Q: What is the target, and where does the binder sit on it?

A: It is a potassium transporter from Nocardia, possibly just one domain. A 90-residue minibinder lays two helices across a site made of strands and loops. All structures and outcomes here are computed predictions, not measurements.

Q: Here are the starting sequences.

Target: MDLTLKTETFGQDDQSWLASAEGTDRARTITLDLSTFAGADYTDGYLKSGWTLRKLGSGKYGKRSDGDTEAIAGHLLTAVRVPTGATKVAGALLWHGAVYAAKVPNPPNAAGQATAKAVSYF

Binder: GIQYRFQQAWDILADILLDLDDNDDDDDDQEERLQQLLDSLNQLLARYLRIRFGGDGDGDGDDDIRRLTEEFQQLQQQAQAFARDYYSHS

Predicted complex (target, then binder):
């Protein structure tokens, strides 16, 4: 139980951008196109959870910026390690749920938030 | 902790997923087993997050977290075993 309690404490920062647990049981494994991310987006070799994502024409998912025309597909549910030289990595997509927009690494503006069909922003 | 165990297991399996995508001749059974492990990790994480937000299991949180931790440990061991088999035969 002591380990479990310490795990709760250490894990509290990873998904602070979630407004609820809604949709987290429906997350899907996706492939991230790392060419859409830059080196400044990584923290200690990881992409932090919460990144606003768009679906690319290839079927992979990439970083969405406010200037992109694609709709928000969802958010990266869990942090992922990005090995040096990798072009893609697996991630978990939150496609439905509730999100604190200002707490994700790349906060979508109001126009971007309006494109999301299954995510509520707070 | 649970998040740490999840991250370690996910990192291991994600590395293999990249390798499998690069090799068109990979065994379909390996890819299926990999997807099952990834799905299992996602489901356990979802159960953890529901407890954290006070959903199901309120009032029983200590027992729920203990069981969940044991399931993560088993899955982490399975991910490590899968990786050992994969790299020993690749």
């Amino acid at each position: 139980m002591d380990l479990t309690l310490k795990t709760e404490t250490f894990g509290q920062d990873d998904q602070s951008w979630l407004a609820s647990a809604e949709g987290t049981d429906r997350a899907r494994t996706i492939t991230l196109d790392l060419s859409t991310f830059a080196g400044a987006d990584y923290t200690d070799g990881y992409l932090k959870s919460g990144w606003t994502l768009r679906k690319l024409g290839s079927g992979k998912y990439g970083k969405r910026s406010d200037g992109d025309t694609e709709a928000i597909a969802g958010h990266l549910l869990t942090a992922v390690r990005v090995p040096t030289g990798a072009t893609k990595v697996a991630g978990a997509l939150l496609w439905h749920g509730a999100v604190y927009a200002a707490k994700v690494p790349n906060p979508p503006n109001a126009a971007g938030q309006a494109t999301a069909k299954a995510v509520s922003y707070f | 902790g649970i998040q740490y165990r999840f991250q370690q297991a996910w990192d291991i399996l994600a590395d293999i997923l990249l390798d499998l995508d690069d090799n068109d001749d990979d065994d379909d059974d390996q890819e299926e087993r990999l997807q099952q492990l990834l799905d299992s990790l996602n489901q356990l994480l979802a159960r953890y997050l529901r407890i954290r937000f006070g959903g199901d299991g309120d009032g029983d949180g200590d027992d729920d977290i203990r069981r969940l931790t044991e399931e993560f440990q088993q899955l982490q061991q399975q991910a490590q075993a899968f990786a050992r088999d994969y790299y020993s035969h690749s």

The first mutant makes two binder substitutions, A14P in helix 1 and L49A in helix 2. A14 grazes target A90, and L49 rests on target T24. Is the pair a predicted upgrade over this baseline for binding?

A: No, it's a downgrade, and the baseline stays. No reliable pose emerges. Proline may disrupt the helix and alanine may leave a gap, but their effects can't be separated.

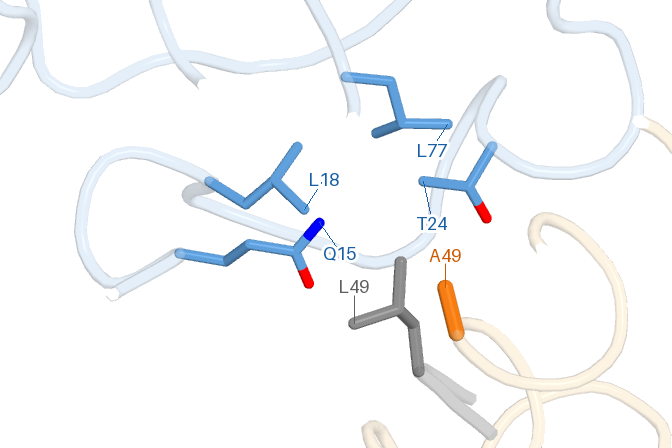
L49A with target Q15, L18, T24 and L77, showing the old side chain gray, the new one orange and target residues blue. Throughout, dashed lines are the polar contacts of just the one model drawn; only those that persist from model to model count as bonds in the text.

Q: In helix 1, L18 lies against target K88 and V89, and D21 forms a salt bridge with that lysine. Is predicted binding worse or better with L18I and D21E?

A: Better, and both join the baseline. I18 keeps the same partners, while E21 retains the bridge and adds a hydrogen bond to target T31. Glutamate's longer reach may help.

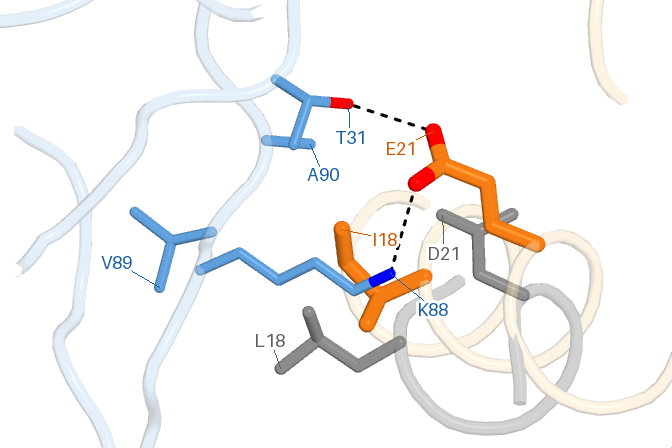
L18I and D21E with target T31, K88, V89 and A90.

Q: G54 in helix 2 has no stable contact. If the G54E mutant were made, would it be expected to lose grip?

A: No, its predicted grip would tighten, so E54 stays. It only brushes target A21, which explains little; replacing flexible glycine may steady the helix.

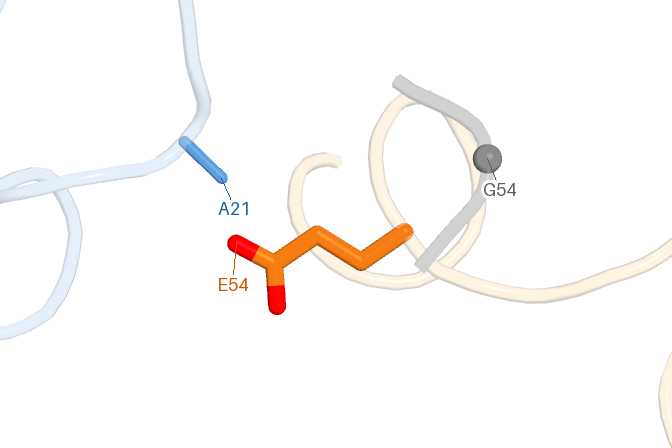
G54E with target A21.

Q: L17 in helix 1 lightly touches target T29 and A90, while D62 in helix 3 has no partner. Is L17N with D62Q a predicted upgrade?

A: No, it's a large downgrade, and both are dropped. The contacts hardly change. One possibility is that asparagine is too polar for this spot.

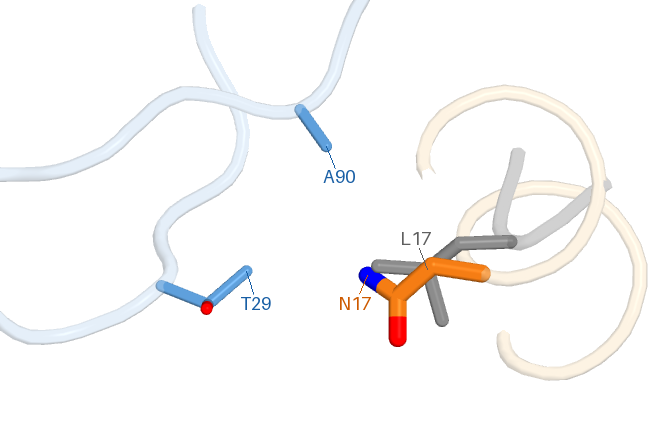
L17N with target T29 and A90.

Q: Helix 1's D15 and D22 form salt bridges with target R81 and K88, respectively. Is modelled binding worse or better with D15W and D22Y?

A: Far worse, so neither is kept. W15 leans on target P83 and A86, and Y22 finds no partner. Both bridges vanish, as does E21's bond to target T31, suggesting that aromatic bulk can't replace this polar network.

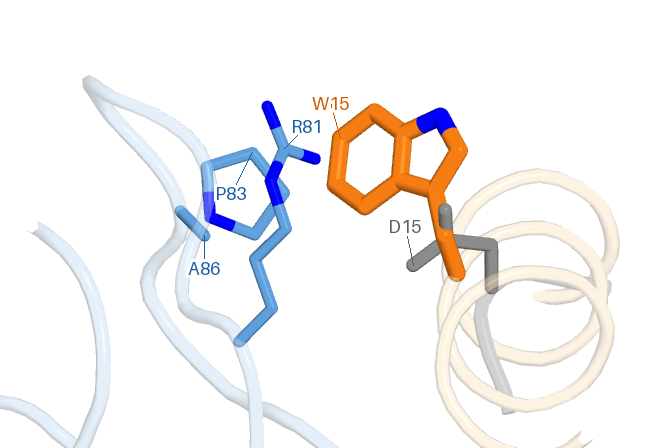
D15W with target R81, P83 and A86.

Q: D15Y replaces that same partner of target R81, and E54D shortens the side chain near target A21. Would this mutant be expected to lose grip?

A: Yes, its predicted grip would loosen, and the baseline stands. Y15 meets target P83, while D54 makes no lasting contact. The lost bridge or aspartate's poorer fit in helices could be responsible.

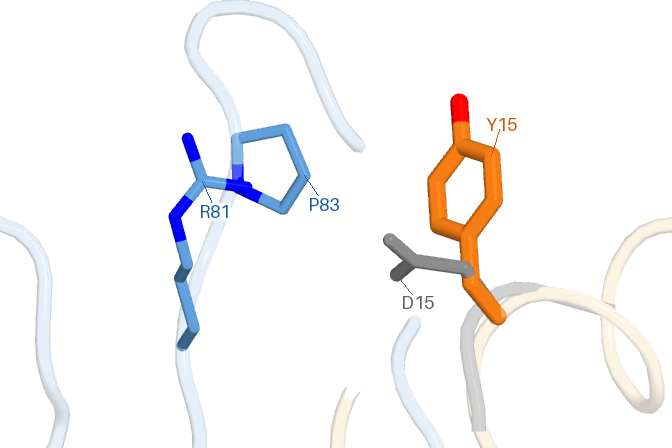
D15Y with target R81 and P83.

Q: F6 in helix 1 sits against target T78. Is F6H a predicted upgrade?

A: No, it's a sideways move, and F6 remains. Histidine also rests on target T78, so a smaller, more polar ring seems adequate.

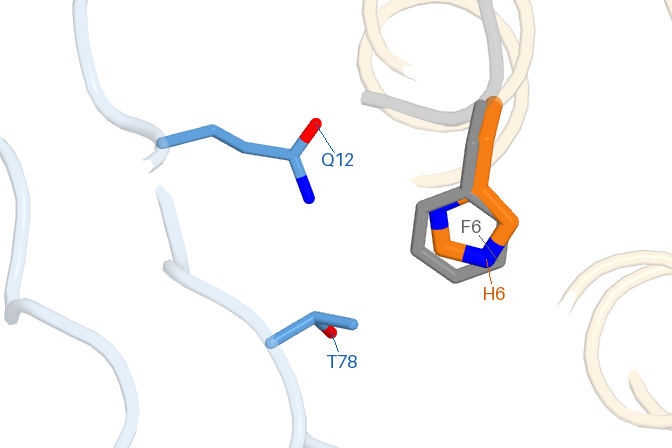
F6H with target Q12 and T78.

Q: F6M removes that ring, and I18M changes the residue against target K88 and V89. Is computed binding worse or better?

A: Worse, so both are discarded. M18 also reaches target T31 and A90, but M6 loses contact, and the hydrogen bonds from binder W10 and D11 to target A90 and Y46 disappear. The flexible methionines may seat helix 1 less well.

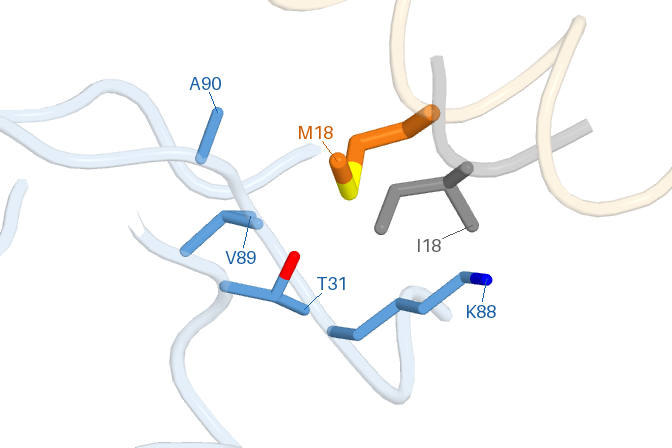
I18M with target T31, K88, V89 and A90.

Q: G1, at the binder's tip, grazes target E8, and F53 in helix 2 covers target L18 through A21. Would a mutant with G1S and F53I be expected to lose grip?

A: No, its modelled grip would tighten, and both carry forward. S1 has no partner, and I53 touches target L18 and S20. Binder L49 gains target Q15, while R50 and E54 engage target A21, so the smaller isoleucine may let helix 2 settle closer.

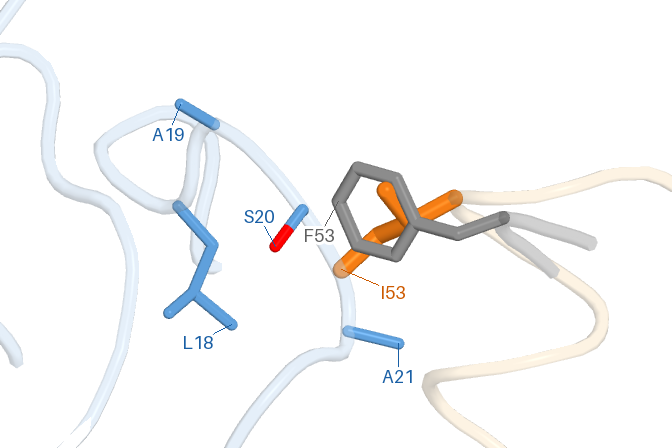
F53I with target L18, A19, S20 and A21.

Q: In helix 1, Q3 touches target G11 and hydrogen-bonds to the target's D13 backbone. D11 bonds to target Y46 and pairs with target R81. Is Q3M with D11Q a predicted upgrade?

A: No, it's a sideways move, and isn't adopted. M3 only skims the target, and Q11 lies against target R81 without a salt bridge. Those polar bonds appear dispensable.

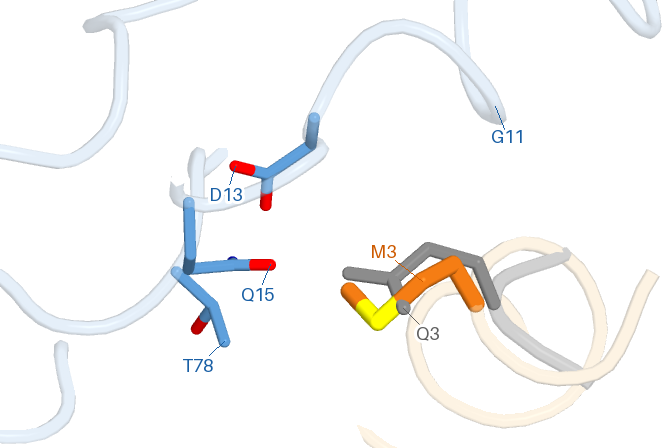
Q3M with target G11, D13, Q15 and T78.

Q: D11N changes that aspartate again, and L38F enlarges a helix 2 residue just touching target T29. Is predicted binding worse or better?

A: Neither; it's about unchanged, and the baseline holds. N11 rests on target R81, and F38 meets target T29 more fully. Added packing might offset the lost bonds, or neither may matter much.

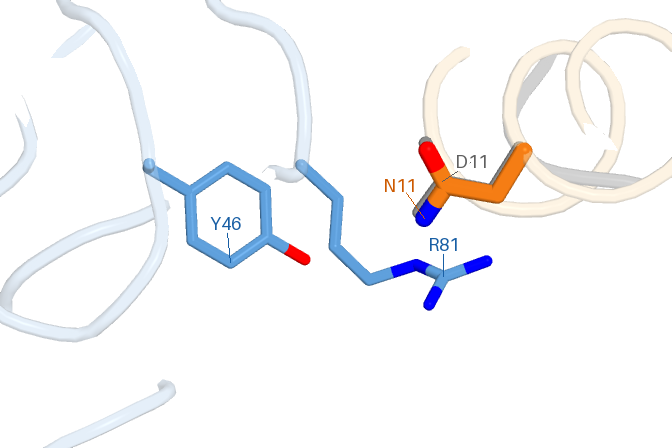
D11N with target Y46 and R81.

Q: L38E alters the same neighbor of target T29, and R50Y replaces a helix 2 residue lying on target A21. Would this mutant be expected to lose grip?

A: No, its predicted grip stays about the same, and neither is kept. E38 hydrogen-bonds to target T29, and Y50 still covers target A21. Both positions seem tolerant.

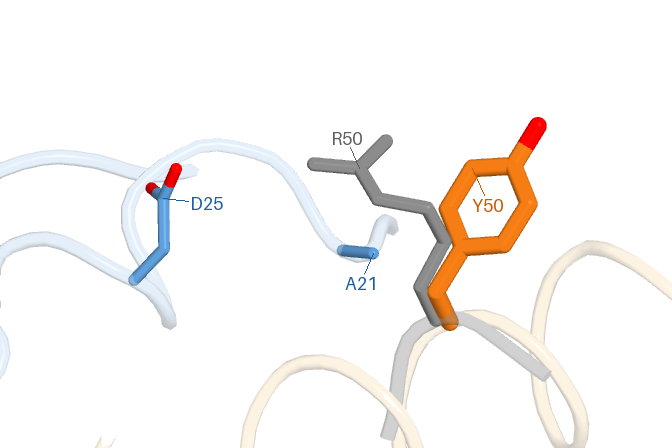
R50Y with target A21 and D25.

Q: A14 sits lightly on target A90, and L45 in helix 2 contacts target L77 and T78. Is A14N with L45K a predicted upgrade?

A: No, it's a downgrade, so the baseline stays. N14 bonds to the target's A90 backbone, and K45 trades target L77 for a salt bridge with target D13. Binder Q7 loses its bond to target A79. The new polar links may not repay the disturbed fit.

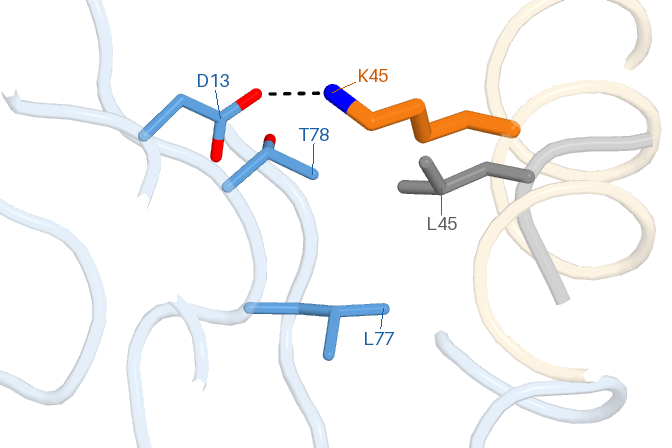
L45K with target D13, L77 and T78.

Q: Binder L17 makes only glancing contact with target T29 and A90. Is modelled binding worse or better with L17Y?

A: Better, and it enters the baseline. Tyrosine packs against both, while binder E21 and L38 close in on target T31 and T29. The ring probably fills space that leucine and asparagine leave open.

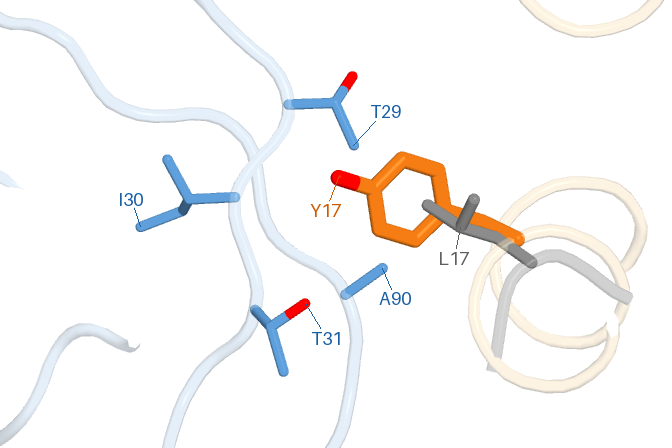
L17Y with target T29, I30, T31 and A90.

Q: In helix 2, D39 has no stable contact, and N42 skims target T24, A27 and A92. Would a mutant with D39R and N42L be expected to lose grip?

A: No, its computed grip would tighten, and both are kept. R39 has no partner, L42 adds a light touch on target T29, and binder W10 regains its bond to the target's A90 backbone. Leucine may suit this partly nonpolar patch, or either substitution may stabilize the helix.

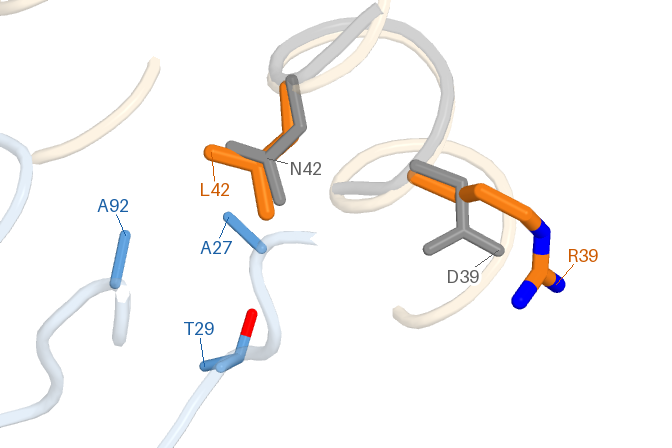
N42L and D39R with target A27, T29 and A92.

Q: Binder S1 is free of the target, while E21 bonds to target T31 and K88. Is S1E with E21Y a predicted upgrade?

A: No, it's a downgrade, and both are dropped. E1 stays free, and Y21 spreads over target T31, K60 and K88. That packing probably can't replace glutamate's salt bridge and hydrogen bond.

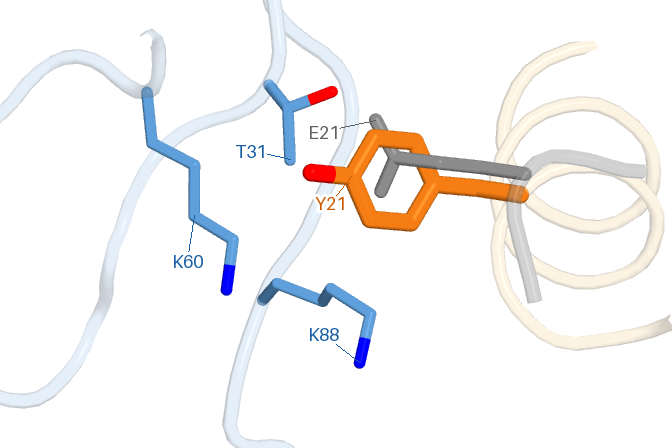
E21Y with target T31, K60 and K88.

Q: Binder D11 still forms a salt bridge with target R81. Is predicted binding worse or better with D11N alone?

A: Neither; it's essentially unchanged, so D11 remains. N11 lies against target R81 and hydrogen-bonds to target Y46. As the earlier amides here suggest, the charge seems optional.

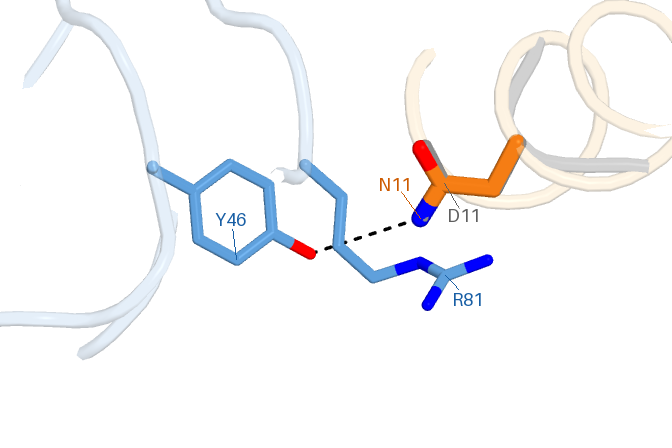
D11N with target Y46 and R81.

Q: Binder F6 rests on target T78, and L49 nestles among target Q15, L18 and T24. Would a mutant with F6Y and L49R be expected to lose grip?

A: Yes, its modelled grip would loosen, so neither stays. Y6 and R49 hydrogen-bond to target T78 and Q15, respectively, but R49 leaves target L18 and T24, and binder Q7 loses target Y46 and A79. Position 49 may need leucine's nonpolar bulk, though no mutant isolates it.

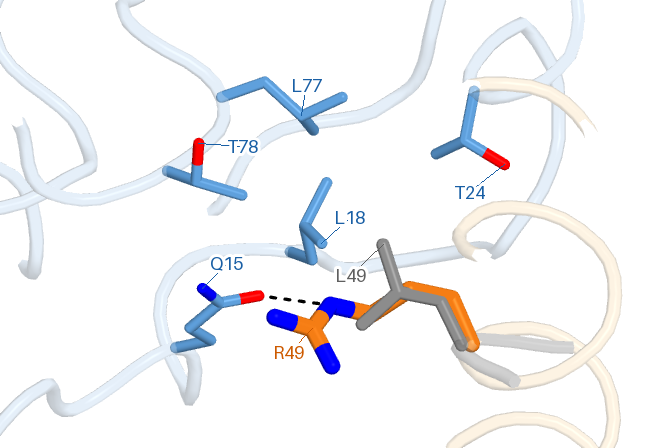
L49R with target Q15, L18, T24, L77 and T78.

Q: Binder Q3 now hydrogen-bonds to target Q15, and D15 has no lasting contact. Is Q3P with D15P a predicted upgrade?

A: No, it's a sideways move, and the baseline stands. P3 touches target Q12, and P15 has no partner. Proline often fits near a helix's start, but the contacts don't explain its tolerance at 15.

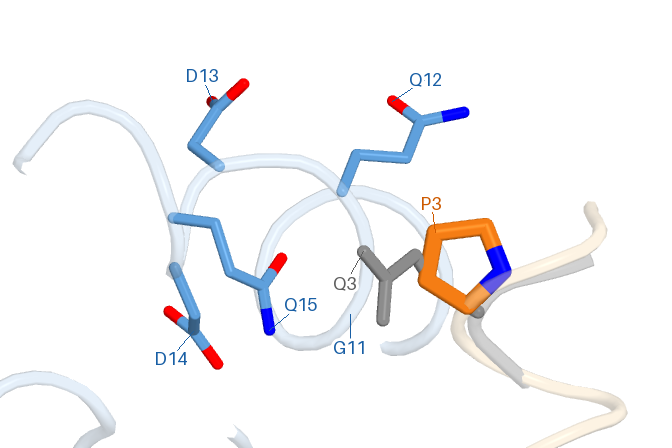
Q3P with target G11, Q12, D13, D14 and Q15.

Q: Which design is best overall?

A: The one carrying G1S, L17Y, L18I, D21E, D39R, N42L, F53I and G54E. It is predicted to bind far better than the start, with a confidently modelled interface.

Its sequence is: SIQYRFQQAWDILADIYIDLEDNDDDDDDQEERLQQLLRSLLQLLARYLRIRIEGDGDGDGDDDIRRLTEEFQQLQQQAQAFARDYYSHS

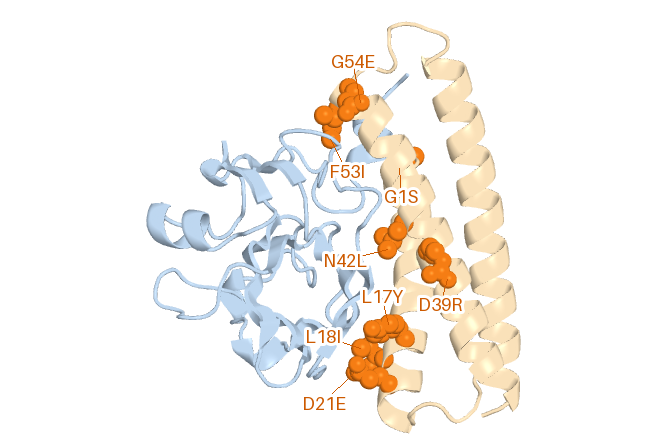
The final complex, with the target pale blue, the binder pale orange and changed side chains as orange spheres.

Q: What does this target want from a binder?

A: On helix 1, the predictions favor an aromatic ring at 17 over target T29 and A90, a branched nonpolar residue at 18, and acids at 21 and 22 beside target K88. Binder Q7 and W10 bond to the target's backbone, though neither is varied.

On helix 2, they favor leucines at 42, 45 and 49, isoleucine at 53 and glutamate at 54, with the first four supported only by paired substitutions. Positions 3, 11, 38 and 50 look permissive.

The predictions argue against asparagine at 17, tyrosine in place of the acids near target K88, proline or asparagine at 14, large rings at 15 and positive charges at 45 or 49, again all judged in pairs. A new hydrogen bond seems a poor trade when it costs existing nonpolar packing.